# Mutating an antibody Fv against ThiS

The target was the thiamine biosynthesis protein ThiS from Clostridia.

Target sequence: MITVNGREIDYNTGMTVIDALKAAGESADAMTLVVVDGKLLPCGQPYMEPLADGARIKLLPIISGG

Starting Fv, numbered sequentially along each chain (H: marks heavy, L: light, and target residues have no prefix): VH: EVKLQESGAELVKPGASVKLSCKASGYSAPYYFMDWVKQRPGQGLEWIGNILTGYNIINYNEKFKNKATLTVDTSSSTAYMQLSSLTSDDSAVYYCARLDLPTDPRIDERDHFWGQGTSVTVSS VL: DIVMTQSQKFMSTSVGDRVSITCKASQNVIDDVSWYQQKPGKSPKPLIYWASKRYTGVPDRFTGSRSGTDFTLTISNVQSEDLADYFCEQDNYQTSTFGAGTKLELK

Folding the sequences together gives this model.
């Protein structure tokens, strides 16, 4: 299983972050931070590595003005 | 080895400002959240805010947004917190910490640390 | 804002007992809850992350669990070194909230 903001998604070998987001009905734009297994993804680059089974993905909206 | 080293104890007068530092060492990641936490003697933990390095994105607990100012110097890997208009209620130990970085035992589990704390005493 | 409520401020126990410390989130926080142990004069020490995962080096007598918005830290076979303050904490990277803490004391 992969999780996207706590939603469970079936794991498929070779699945990427983009595949997981699409399966969860989610997307990430320039105002969204993507964290995979506690690691913040590089700015402006799609994460192309295959996910491990059990990976945790968090999407965090950027809240400016704090 | 990953360490958070905080600046030394401060004794300050009411109405003054103080700037606390937290030097991170052993980290290789270019972007991370640094959190600051207040603890008065015998009391619980209060989250002050955090700063995402590299993006200079700052989040404050509403209670502290007119009290604390968070900055970071990425060249020295040092986070700063300035406390302004000090009163006796500001006398506390202040921690820097890496809070709630999800750790995955399959990747890297050791990035979740607290500094040793900085004691600030505001004498009246 | 999210509030983390630890309704028990103090708990008395004896060595060898099993105790459970509770923490309730005011809204759904998924499993983004951590538990910390703090002894007097020391920084908090992390015990549990993602509601139920132990940090490396934490004894297996410490168990975290979740039921909806209710979170529990259970200490089985309490040892004298376990007498400390315990805090739950929710963090979503953009805000963090601590419970008020529960002090575990000897009878």
């Amino acid at each position: 299983m992969i999780t996207v903001n706590g939603r469970e998604i079936d794991y498929n070998t070779g699945m990427t972050v983009i595949d997981a987001l699409k399966a969860a009905g989610e997307s990430a734009d320039a105002m969204t931070l993507v964290v995979v297994d506690g690691k913040l993804l590089p700015c402006g680059q799609p994460y192309m590595e295959p996910l491990a089974d059990g990976a945790r993905i968090k999407l965090l909206p950027i809240i400016s003005g704090g | 080895e990953v360490k958070l080293q905080e600046s030394g104890a401060e004794l300050v007068k009411p109405g003054a400002s103080v700037k606390l530092s937290c030097k991170a060492s052993g980290y290789s990641a270019p972007y991370y959240f640094m959190d600051w936490v207040k603890q008065r003697p015998g009391q619980g933990l209060e989250w002050i805010g955090n700063i995402l390095t590299g993006y200079n994105i700052i989040n404050y607990n509403e209670k502290f947004k007119n009290k604390a100012t968070l900055t970071v110097d990425t060249s020295s890997s040092t986070a700063y917190m300035q406390l302004s208009s000090l009163t006796s209620d500001d006398s506390a130990v202040y921690y820097c910490a890496r809070l709630d970085l999800p750790t995955d035992p399959r990747i890297d589990e050791r990035d979740h640390f607290w500094g040793q704390g900085t004691s600030v005493t505001v004498s009246s | 804002d999210i509030v983390m409520t630890q309704s028990q401020k103090f708990m008395s126990t004896s060595v060898g007992d099993r105790v459970s410390i509770t923490c309730k989130a005011s809204q759904n926080v998924i499993d983004d809850v951590s538990w910390y142990q703090q002894k007097p004069g020391k920084s908090p020490k992390p015990l549990i992350y993602w509601a139920s995962k132990r940090y490396t080096g934490v004894p297996d007598r410490f168990t975290g669990s979740r039921s909806g918005t209710d979170f529990t830290l259970t200490i089985s076979n309490v040892q004298s070194e376990d007498l400390a303050d315990y805090f739950c904490e929710q963090d979503n990277y953009q805000t963090s909230t601590f419970g008020a803490g529960t002090k575990l004391e000897l009878k």

All structures and binding effects described here were predicted, and none were measured.

## Mutant 1

Swapping in H:isoleucine 58 to valine, H:arginine 110 to glutamine, L:isoleucine 30 to alanine and L:aspartate 92's predecessor change, L:asparagine 92 to aspartate, gave a stronger predicted binder than the starting design. The start had no reliable binding pose, but now L:Ala30 in CDR-L1 brushed Gly6, and L:Asp92 in CDR-L3 grazed Lys58 and Leu60. Neither heavy-chain position held a contact, and such light touches did not explain the gain. This mutant became the reference.

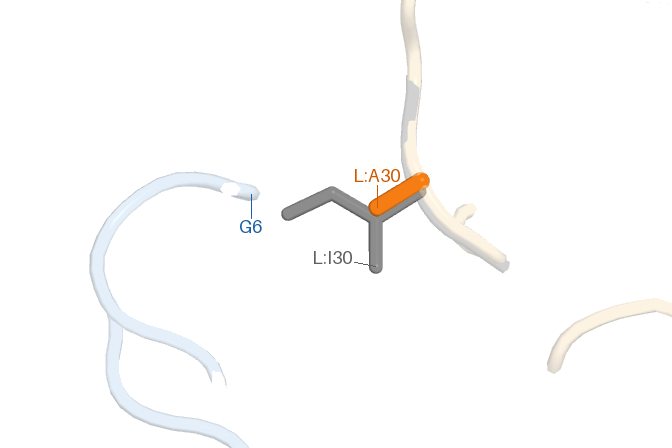
L:isoleucine 30 to alanine near Gly6, with the old binder overlaid on the new pose (old side chain gray, new orange, target blue). Each close-up shows one of several predicted models, with close polar atoms joined by dashes; some don't hold up in repeat predictions, and the text doesn't count them.

## Mutant 2

According to the prediction, the mutant with L:asparagine 28 to lysine, L:aspartate 31 to asparagine and L:aspartate 32 to leucine bound far worse than the reference. In CDR-L1, L:Asn28 had only skimmed Gly6, but L:Asp31 had formed a salt bridge with Arg56, and L:Asp32 with Lys58. Removing acids and adding a lysine opposite this basic patch probably explained why no dependable pose remained.

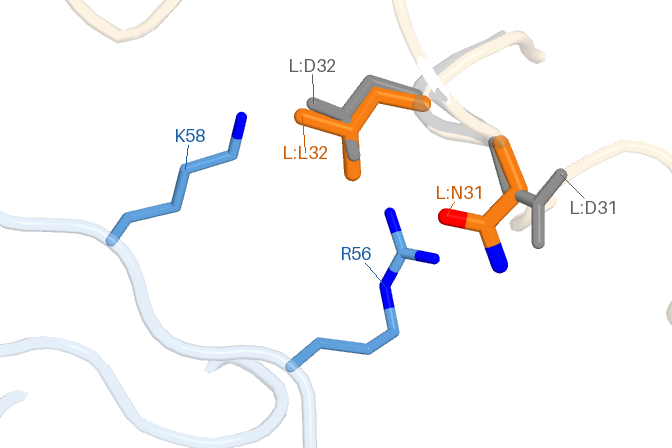
L:aspartate 32 to leucine and L:aspartate 31 to asparagine, overlaid on the earlier pose by Arg56 and Lys58.

## Mutant 3

Together, H:tyrosine 31 to aspartate, H:tyrosine 55 to proline and L:aspartate 92 to alanine pushed predicted binding downward. The pose became uncertain. H:Tyr31 in CDR-H1 had rested on Leu40, and H:Tyr55 in CDR-H2 on Leu33, while L:Asp92 had made only faint contact. Aspartate and proline were likely poor substitutes for broad rings covering leucines.

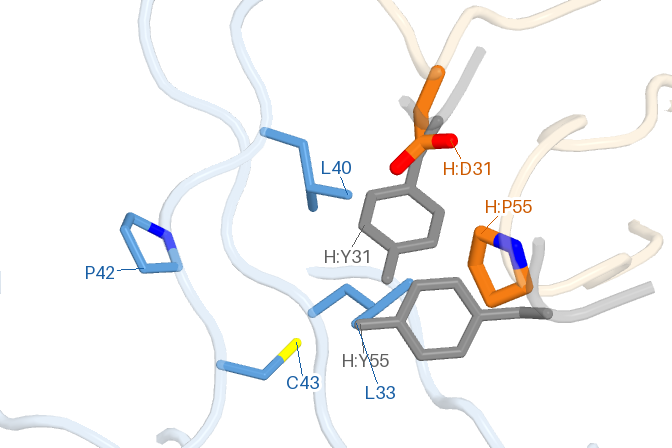
H:tyrosine 55 to proline and H:tyrosine 31 to aspartate, with Leu33, Leu40, Pro42 and Cys43.

## Mutant 4

With H:valine 58 to isoleucine and H:arginine 106 to serine, predicted affinity stayed about level. Neither position, in CDR-H2 and CDR-H3 respectively, engaged the target steadily before or after. The reference was kept.

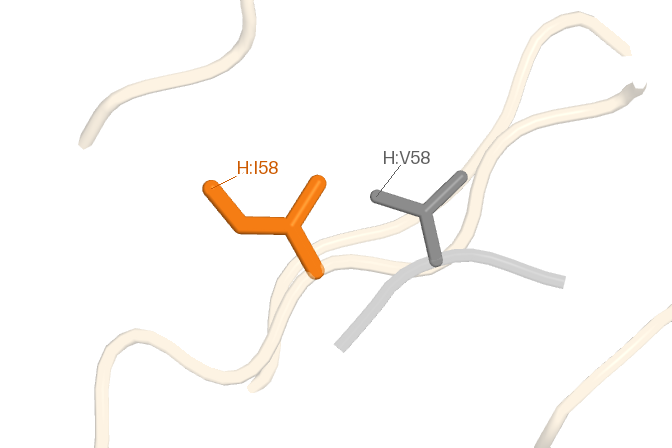
H:valine 58 to isoleucine, with no target residue near enough to draw.

## Mutant 5

When H:tyrosine 31 to isoleucine, H:threonine 53 to isoleucine, L:tyrosine 93 to phenylalanine and L:glutamine 94 to valine were introduced, predicted binding weakened sharply. No trustworthy pose emerged. H:Thr53 had made no stable contact, but H:Tyr31 had covered Leu40. In CDR-L3, L:Tyr93 had lain across the strand residues Val35, Lys58 and Leu60, and L:Gln94 against Leu60. Disturbing both chains' footholds may have been too much.

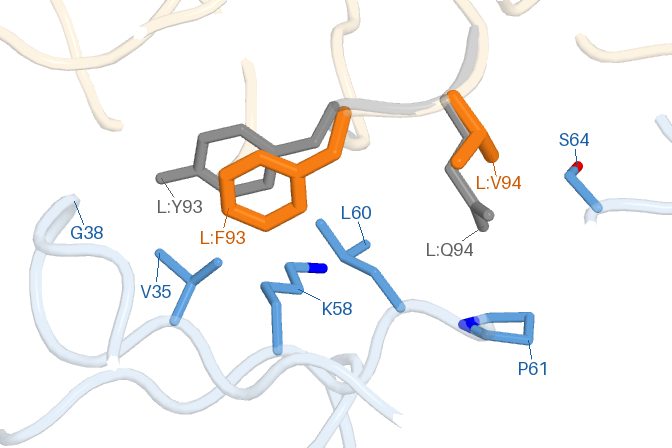
L:tyrosine 93 to phenylalanine and L:glutamine 94 to valine, overlaid on the earlier pose near Val35, Lys58 and Leu60.

## Mutant 6

Swapping in H:leucine 52 to valine, L:alanine 30 to tyrosine and L:tryptophan 50 to glutamate left predicted binding much like the reference's. In CDR-L2, L:Trp50 had leaned on Asp37 and Arg56; glutamate gave up Asp37 but formed a salt bridge with Arg56. Positions H:52 and L:30 still made only glancing contacts. The pose shifted, bringing H:Phe33 onto Val35 and H:Ile57 onto Leu33. Gains and losses perhaps cancelled, and the reference stood.

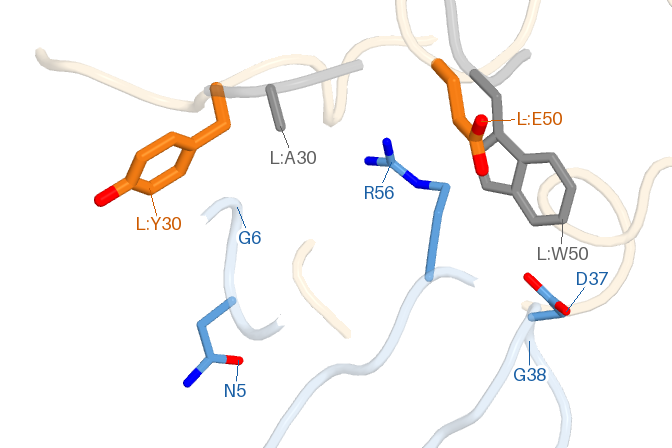
L:tryptophan 50 to glutamate and L:alanine 30 to tyrosine, with Asn5, Gly6, Asp37 and Arg56.

## Mutant 7

The mutant with H:tyrosine 31 to leucine and L:tyrosine 93 to serine was predicted to bind worse than the reference. Its pose was unresolved. Leucine kept H:31 hydrophobic, but serine was probably too small to span Val35, Lys58 and Leu60 as L:Tyr93 had.

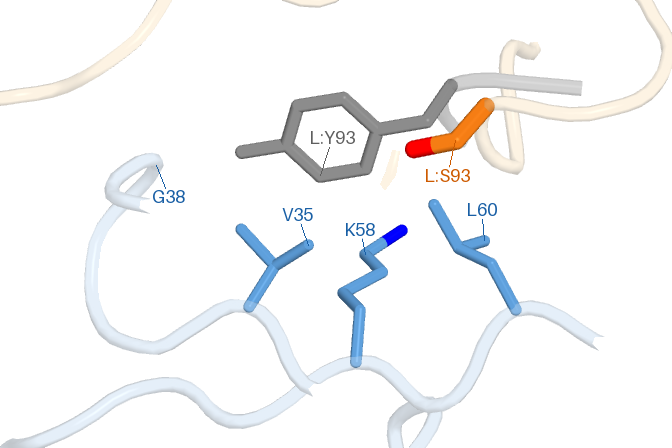
L:tyrosine 93 to serine, with Val35, Gly38, Lys58 and Leu60.

## Mutant 8

Combining H:phenylalanine 33 to tyrosine, H:leucine 52 to lysine, L:alanine 30 to glycine and L:tyrosine 93 to phenylalanine drove predicted binding steeply downward. Again the pose was unreliable. H:Phe33 had pressed on Leu60, and H:Leu52 had grazed Leu33 and Leu40, an unpromising place for a charge. Mutant 5 shared L:Phe93, hinting that the tyrosine hydroxyl mattered, though neither mutant isolated it.

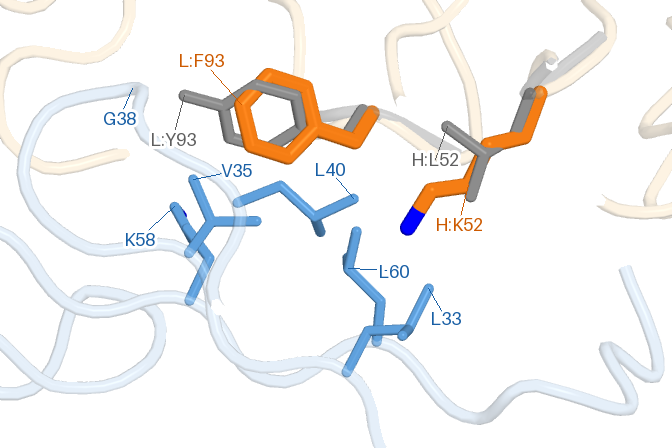
L:tyrosine 93 to phenylalanine and H:leucine 52 to lysine, overlaid on the earlier pose near Leu33, Leu40, Lys58 and Leu60.

## Mutant 9

For the mutant with L:aspartate 92 to asparagine and L:glutamine 94 to threonine, predicted affinity rose. L:Asn92 left the edge of Lys58 and Leu60 to nestle against Gly6 and hydrogen-bond to its backbone, plausibly because an amide can donate where a carboxylate cannot. The shorter L:Thr94 only brushed Leu60.

As the pose shifted, L:Asn28 gained a hydrogen bond to Glu8, L:Ala30 met Glu8, and the L:Asp91 backbone bonded to Lys58. L:Asp32 lost its bridge to Lys58, and L:Tyr93 its packing against Val35 and Lys58. This became the reference.

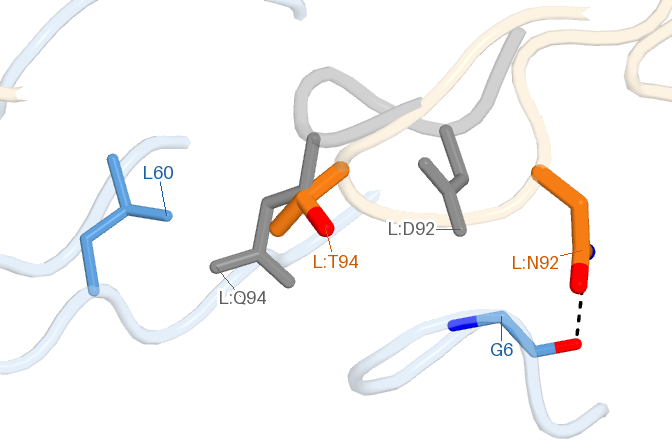
L:aspartate 92 to asparagine and L:glutamine 94 to threonine near Gly6 and Leu60, with the old binder overlaid on the new pose.

## Mutant 10

When H:methionine 34 to leucine, H:threonine 53 to isoleucine, H:threonine 103 to glutamate and L:threonine 94 to valine went in, predicted binding weakened. H:Thr103 in CDR-H3 had sat against Asp37 and hydrogen-bonded to its backbone. Glutamate instead put a negative charge beside that acid, the likeliest cause. The other positions kept slight contact or none.

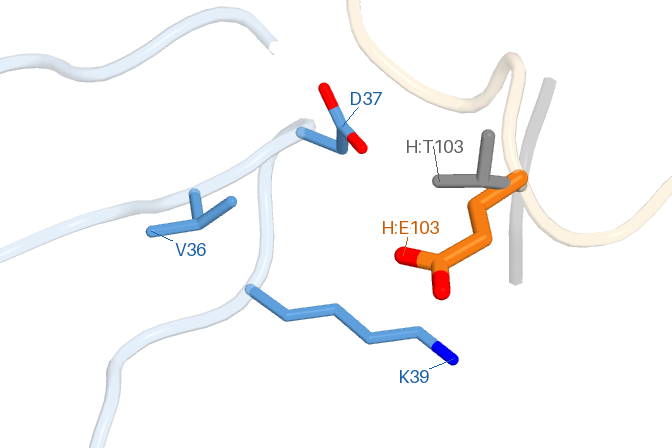
H:threonine 103 to glutamate, with Val36, Asp37 and Lys39.

## Mutant 11

Swapping in L:asparagine 28 to glutamate, L:aspartate 32 to glutamate and L:aspartate 91 to glycine produced a weaker predicted binder. L:Glu28 lost the hydrogen bond to Glu8, L:Gly91 lost the one to Lys58, and L:32 switched its salt bridge from Arg56 to Lys58. The shifted pose restored L:Tyr93's packing on Val35 and Lys58 but pulled L:Asn92 off Gly6 and L:Ala30 off Glu8, apparently a poor trade.

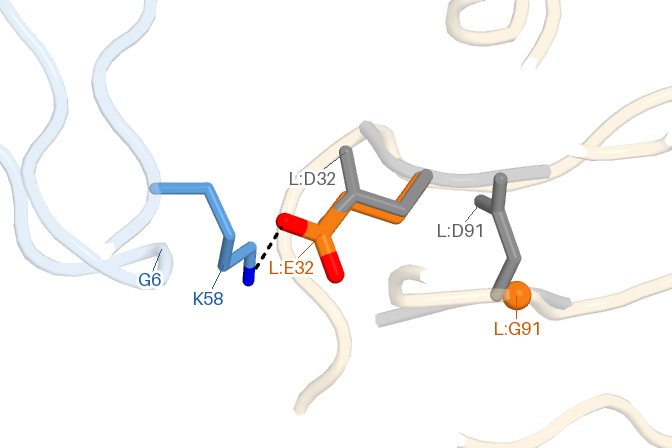
L:aspartate 32 to glutamate and L:aspartate 91 to glycine near Gly6 and Lys58, with the old binder overlaid on the new pose.

## Mutant 12

According to the prediction, the mutant with H:valine 58 to isoleucine, H:arginine 106 to serine and L:threonine 94 to glutamine bound worse than the reference. The heavy-chain pair again made no lasting contact. L:Gln94 lay more fully against Leu60, but neighbouring L:Tyr93 lost hydrogen bonds to Lys58 and the Leu59 backbone, which may have cost more.

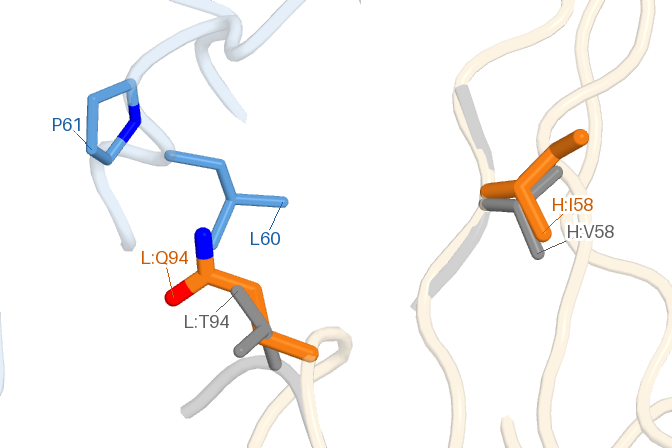
L:threonine 94 to glutamine and H:valine 58 to isoleucine, with Leu60 and Pro61 and the old binder overlaid on the new pose.

## Mutant 13

Together, H:aspartate 108 to threonine, H:aspartate 111 to proline and L:threonine 94 to glutamine pushed predicted binding strongly upward. L:Gln94 again settled on Leu60, while neither CDR-H3 position held the target before or after. Yet the pose moved: H:Leu101 met Val35 and Leu40, and H:Pro102 formed a backbone-to-backbone hydrogen bond with Leu40. L:Asn28 and L:Ala30 let go of Glu8, and L:Asp91 of Lys58.

Since L:Gln94 had not rescued mutant 12, the heavy-chain mutations may have helped by reshaping CDR-H3 or reducing its negative charge. This became the reference.

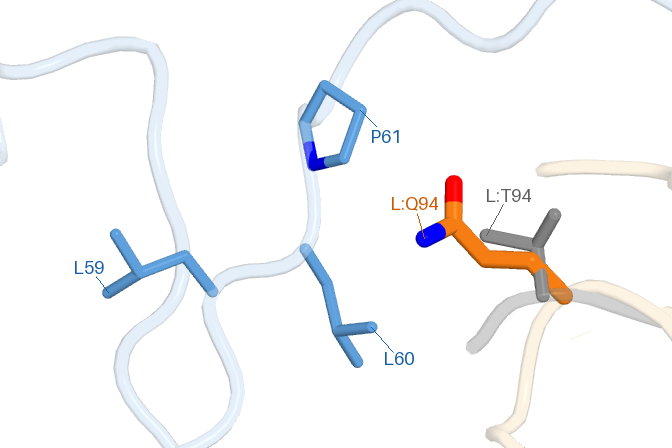
L:threonine 94 to glutamine near Leu59, Leu60 and Pro61, with the old binder overlaid on the new pose.

## Mutant 14

With H:phenylalanine 33 to leucine, H:tyrosine 55 to phenylalanine, H:threonine 108 to aspartate and L:glutamine 94 to threonine, predicted affinity fell. H:Phe55 preserved the contacts with Leu33 and Ile62, and H:108 stayed unengaged. However, H:Leu33 lost the target's Leu60, and L:Thr94 scarcely reached it. H:Leu101 also left Leu40, and L:Asp32 lost Arg56. Uncovering Leu60 probably contributed.

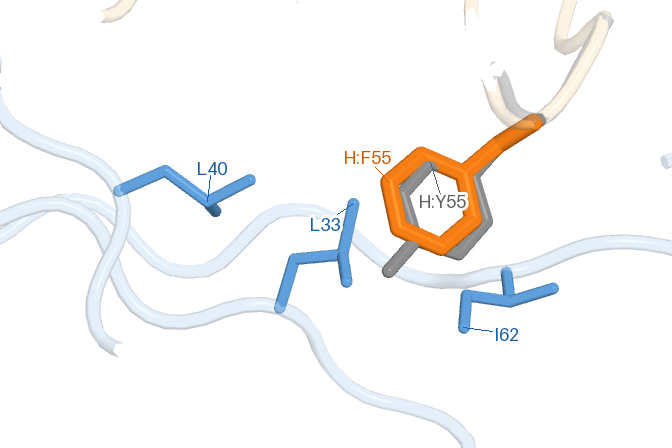
H:tyrosine 55 to phenylalanine, with Leu33, Leu40 and Ile62.

## Mutant 15

When H:tyrosine 31 to histidine, H:tyrosine 55 to tryptophan, H:aspartate 100 to asparagine and L:tryptophan 50 to aspartate were introduced, predicted binding weakened greatly. H:His31 kept Leu40, H:Trp55 added Leu40 to its partners, and H:Asn100 still skimmed Gly38. L:Asp50 traded Asp37 for a salt bridge with Arg56, as glutamate had in mutant 6 with no net penalty. The contacts did not explain so large a drop.

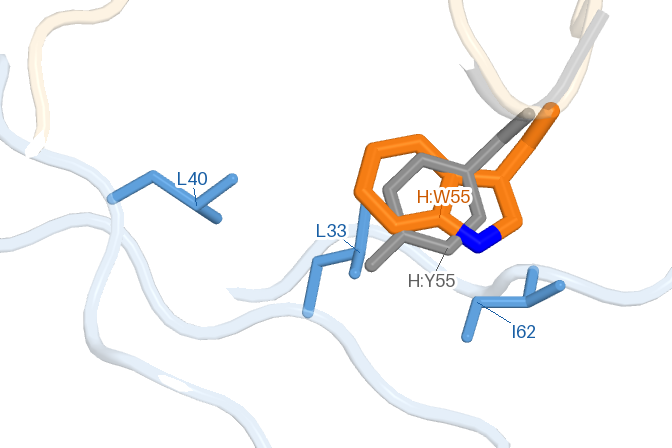
H:tyrosine 55 to tryptophan, with Leu33, Leu40 and Ile62.

## Mutant 16

Swapping in H:proline 105 to isoleucine, L:tryptophan 50 to tyrosine and L:tyrosine 93 to glutamine gave a weaker predicted binder. H:105 went from grazing Lys39 to resting on Tyr47. L:Tyr50 kept Arg56 and bonded to the Gly38 backbone, while L:Gln93 abandoned Val35, Lys58 and Leu60 for the Asn5 backbone. L:Gln94 lost Leu60, L:Asp32 lost Arg56, and L:Lys53 came near that like-charged arginine. New hydrogen bonds apparently could not offset these changes.

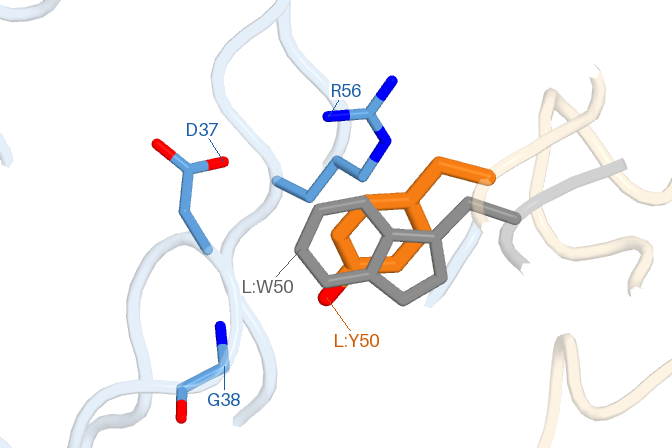
L:tryptophan 50 to tyrosine, with Asp37, Gly38 and Arg56.

## Mutant 17

The mutant with H:tyrosine 31 to aspartate, H:tyrosine 55 to asparagine and L:asparagine 28 to arginine was predicted to bind worse than the reference. L:Arg28 exchanged a faint touch on Gly6 for a salt bridge with Glu8. But H:Asp31 now set a charge against Leu40, and H:Asn55 hardly reached Leu33 and Ile62. Poorer hydrophobic cover probably outweighed the bridge.

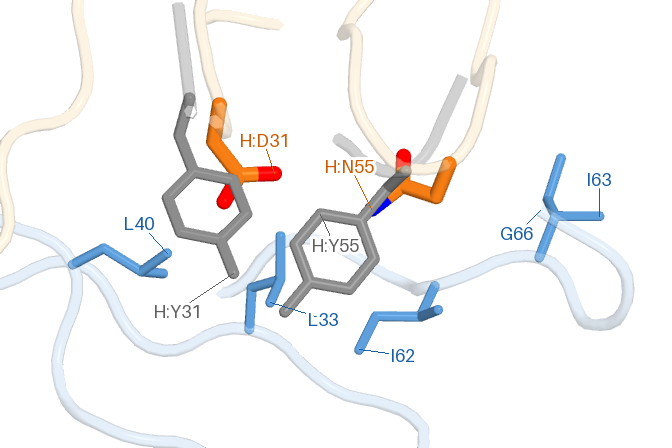
H:tyrosine 55 to asparagine and H:tyrosine 31 to aspartate, with Leu33, Leu40 and Ile62.

## What ThiS wanted from a binder

Mutant 13 was the best design, with a confidently modelled interface and far better predicted binding than the start. It carried H:Val58, H:Thr108, H:Gln110, H:Pro111 and L:Ala30, with L:Asn92 and L:Gln94 back at their original identities.

Final sequence: VH: EVKLQESGAELVKPGASVKLSCKASGYSAPYYFMDWVKQRPGQGLEWIGNILTGYNIVNYNEKFKNKATLTVDTSSSTAYMQLSSLTSDDSAVYYCARLDLPTDPRITEQPHFWGQGTSVTVSS VL: DIVMTQSQKFMSTSVGDRVSITCKASQNVADDVSWYQQKPGKSPKPLIYWASKRYTGVPDRFTGSRSGTDFTLTISNVQSEDLADYFCEQDNYQTSTFGAGTKLELK

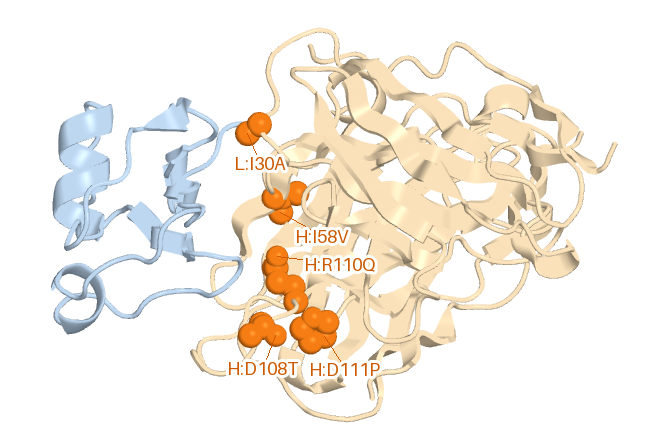
The final complex, with the target pale blue, the binder pale orange and side chains differing from the start as orange spheres.

The predictions favored large, mostly aromatic side chains over the target's hydrophobic surface: H:Tyr31 on Leu40, H:Tyr55 on Leu33 and Ile62, H:Phe33 on Leu60, and L:Tyr93 across Val35, Lys58 and Leu60. H:Leu101 on Val35 and Leu40, H:Ile57 on Ile62 and L:Gln94 on Leu60 completed the cover.

They also favored an acid at L:32, bridging Arg56 and Lys58, and an uncharged H:Thr103 by the Asp37 to Leu40 loop. L:Trp50 lay against Asp37 and Arg56, and framework L:Arg66 paired with Glu8. Backbone hydrogen bonds linked H:Pro102 to Leu40, H:Ile107 to Lys39 and H:Val58 to Ser64.

The predictions argued against stripping the CDR-L1 acids, placing an acid at H:103 beside Asp37, or replacing the central aromatics with small or polar residues, even when a salt bridge was gained elsewhere. Because mutations always came in groups, these preferences remained inferences.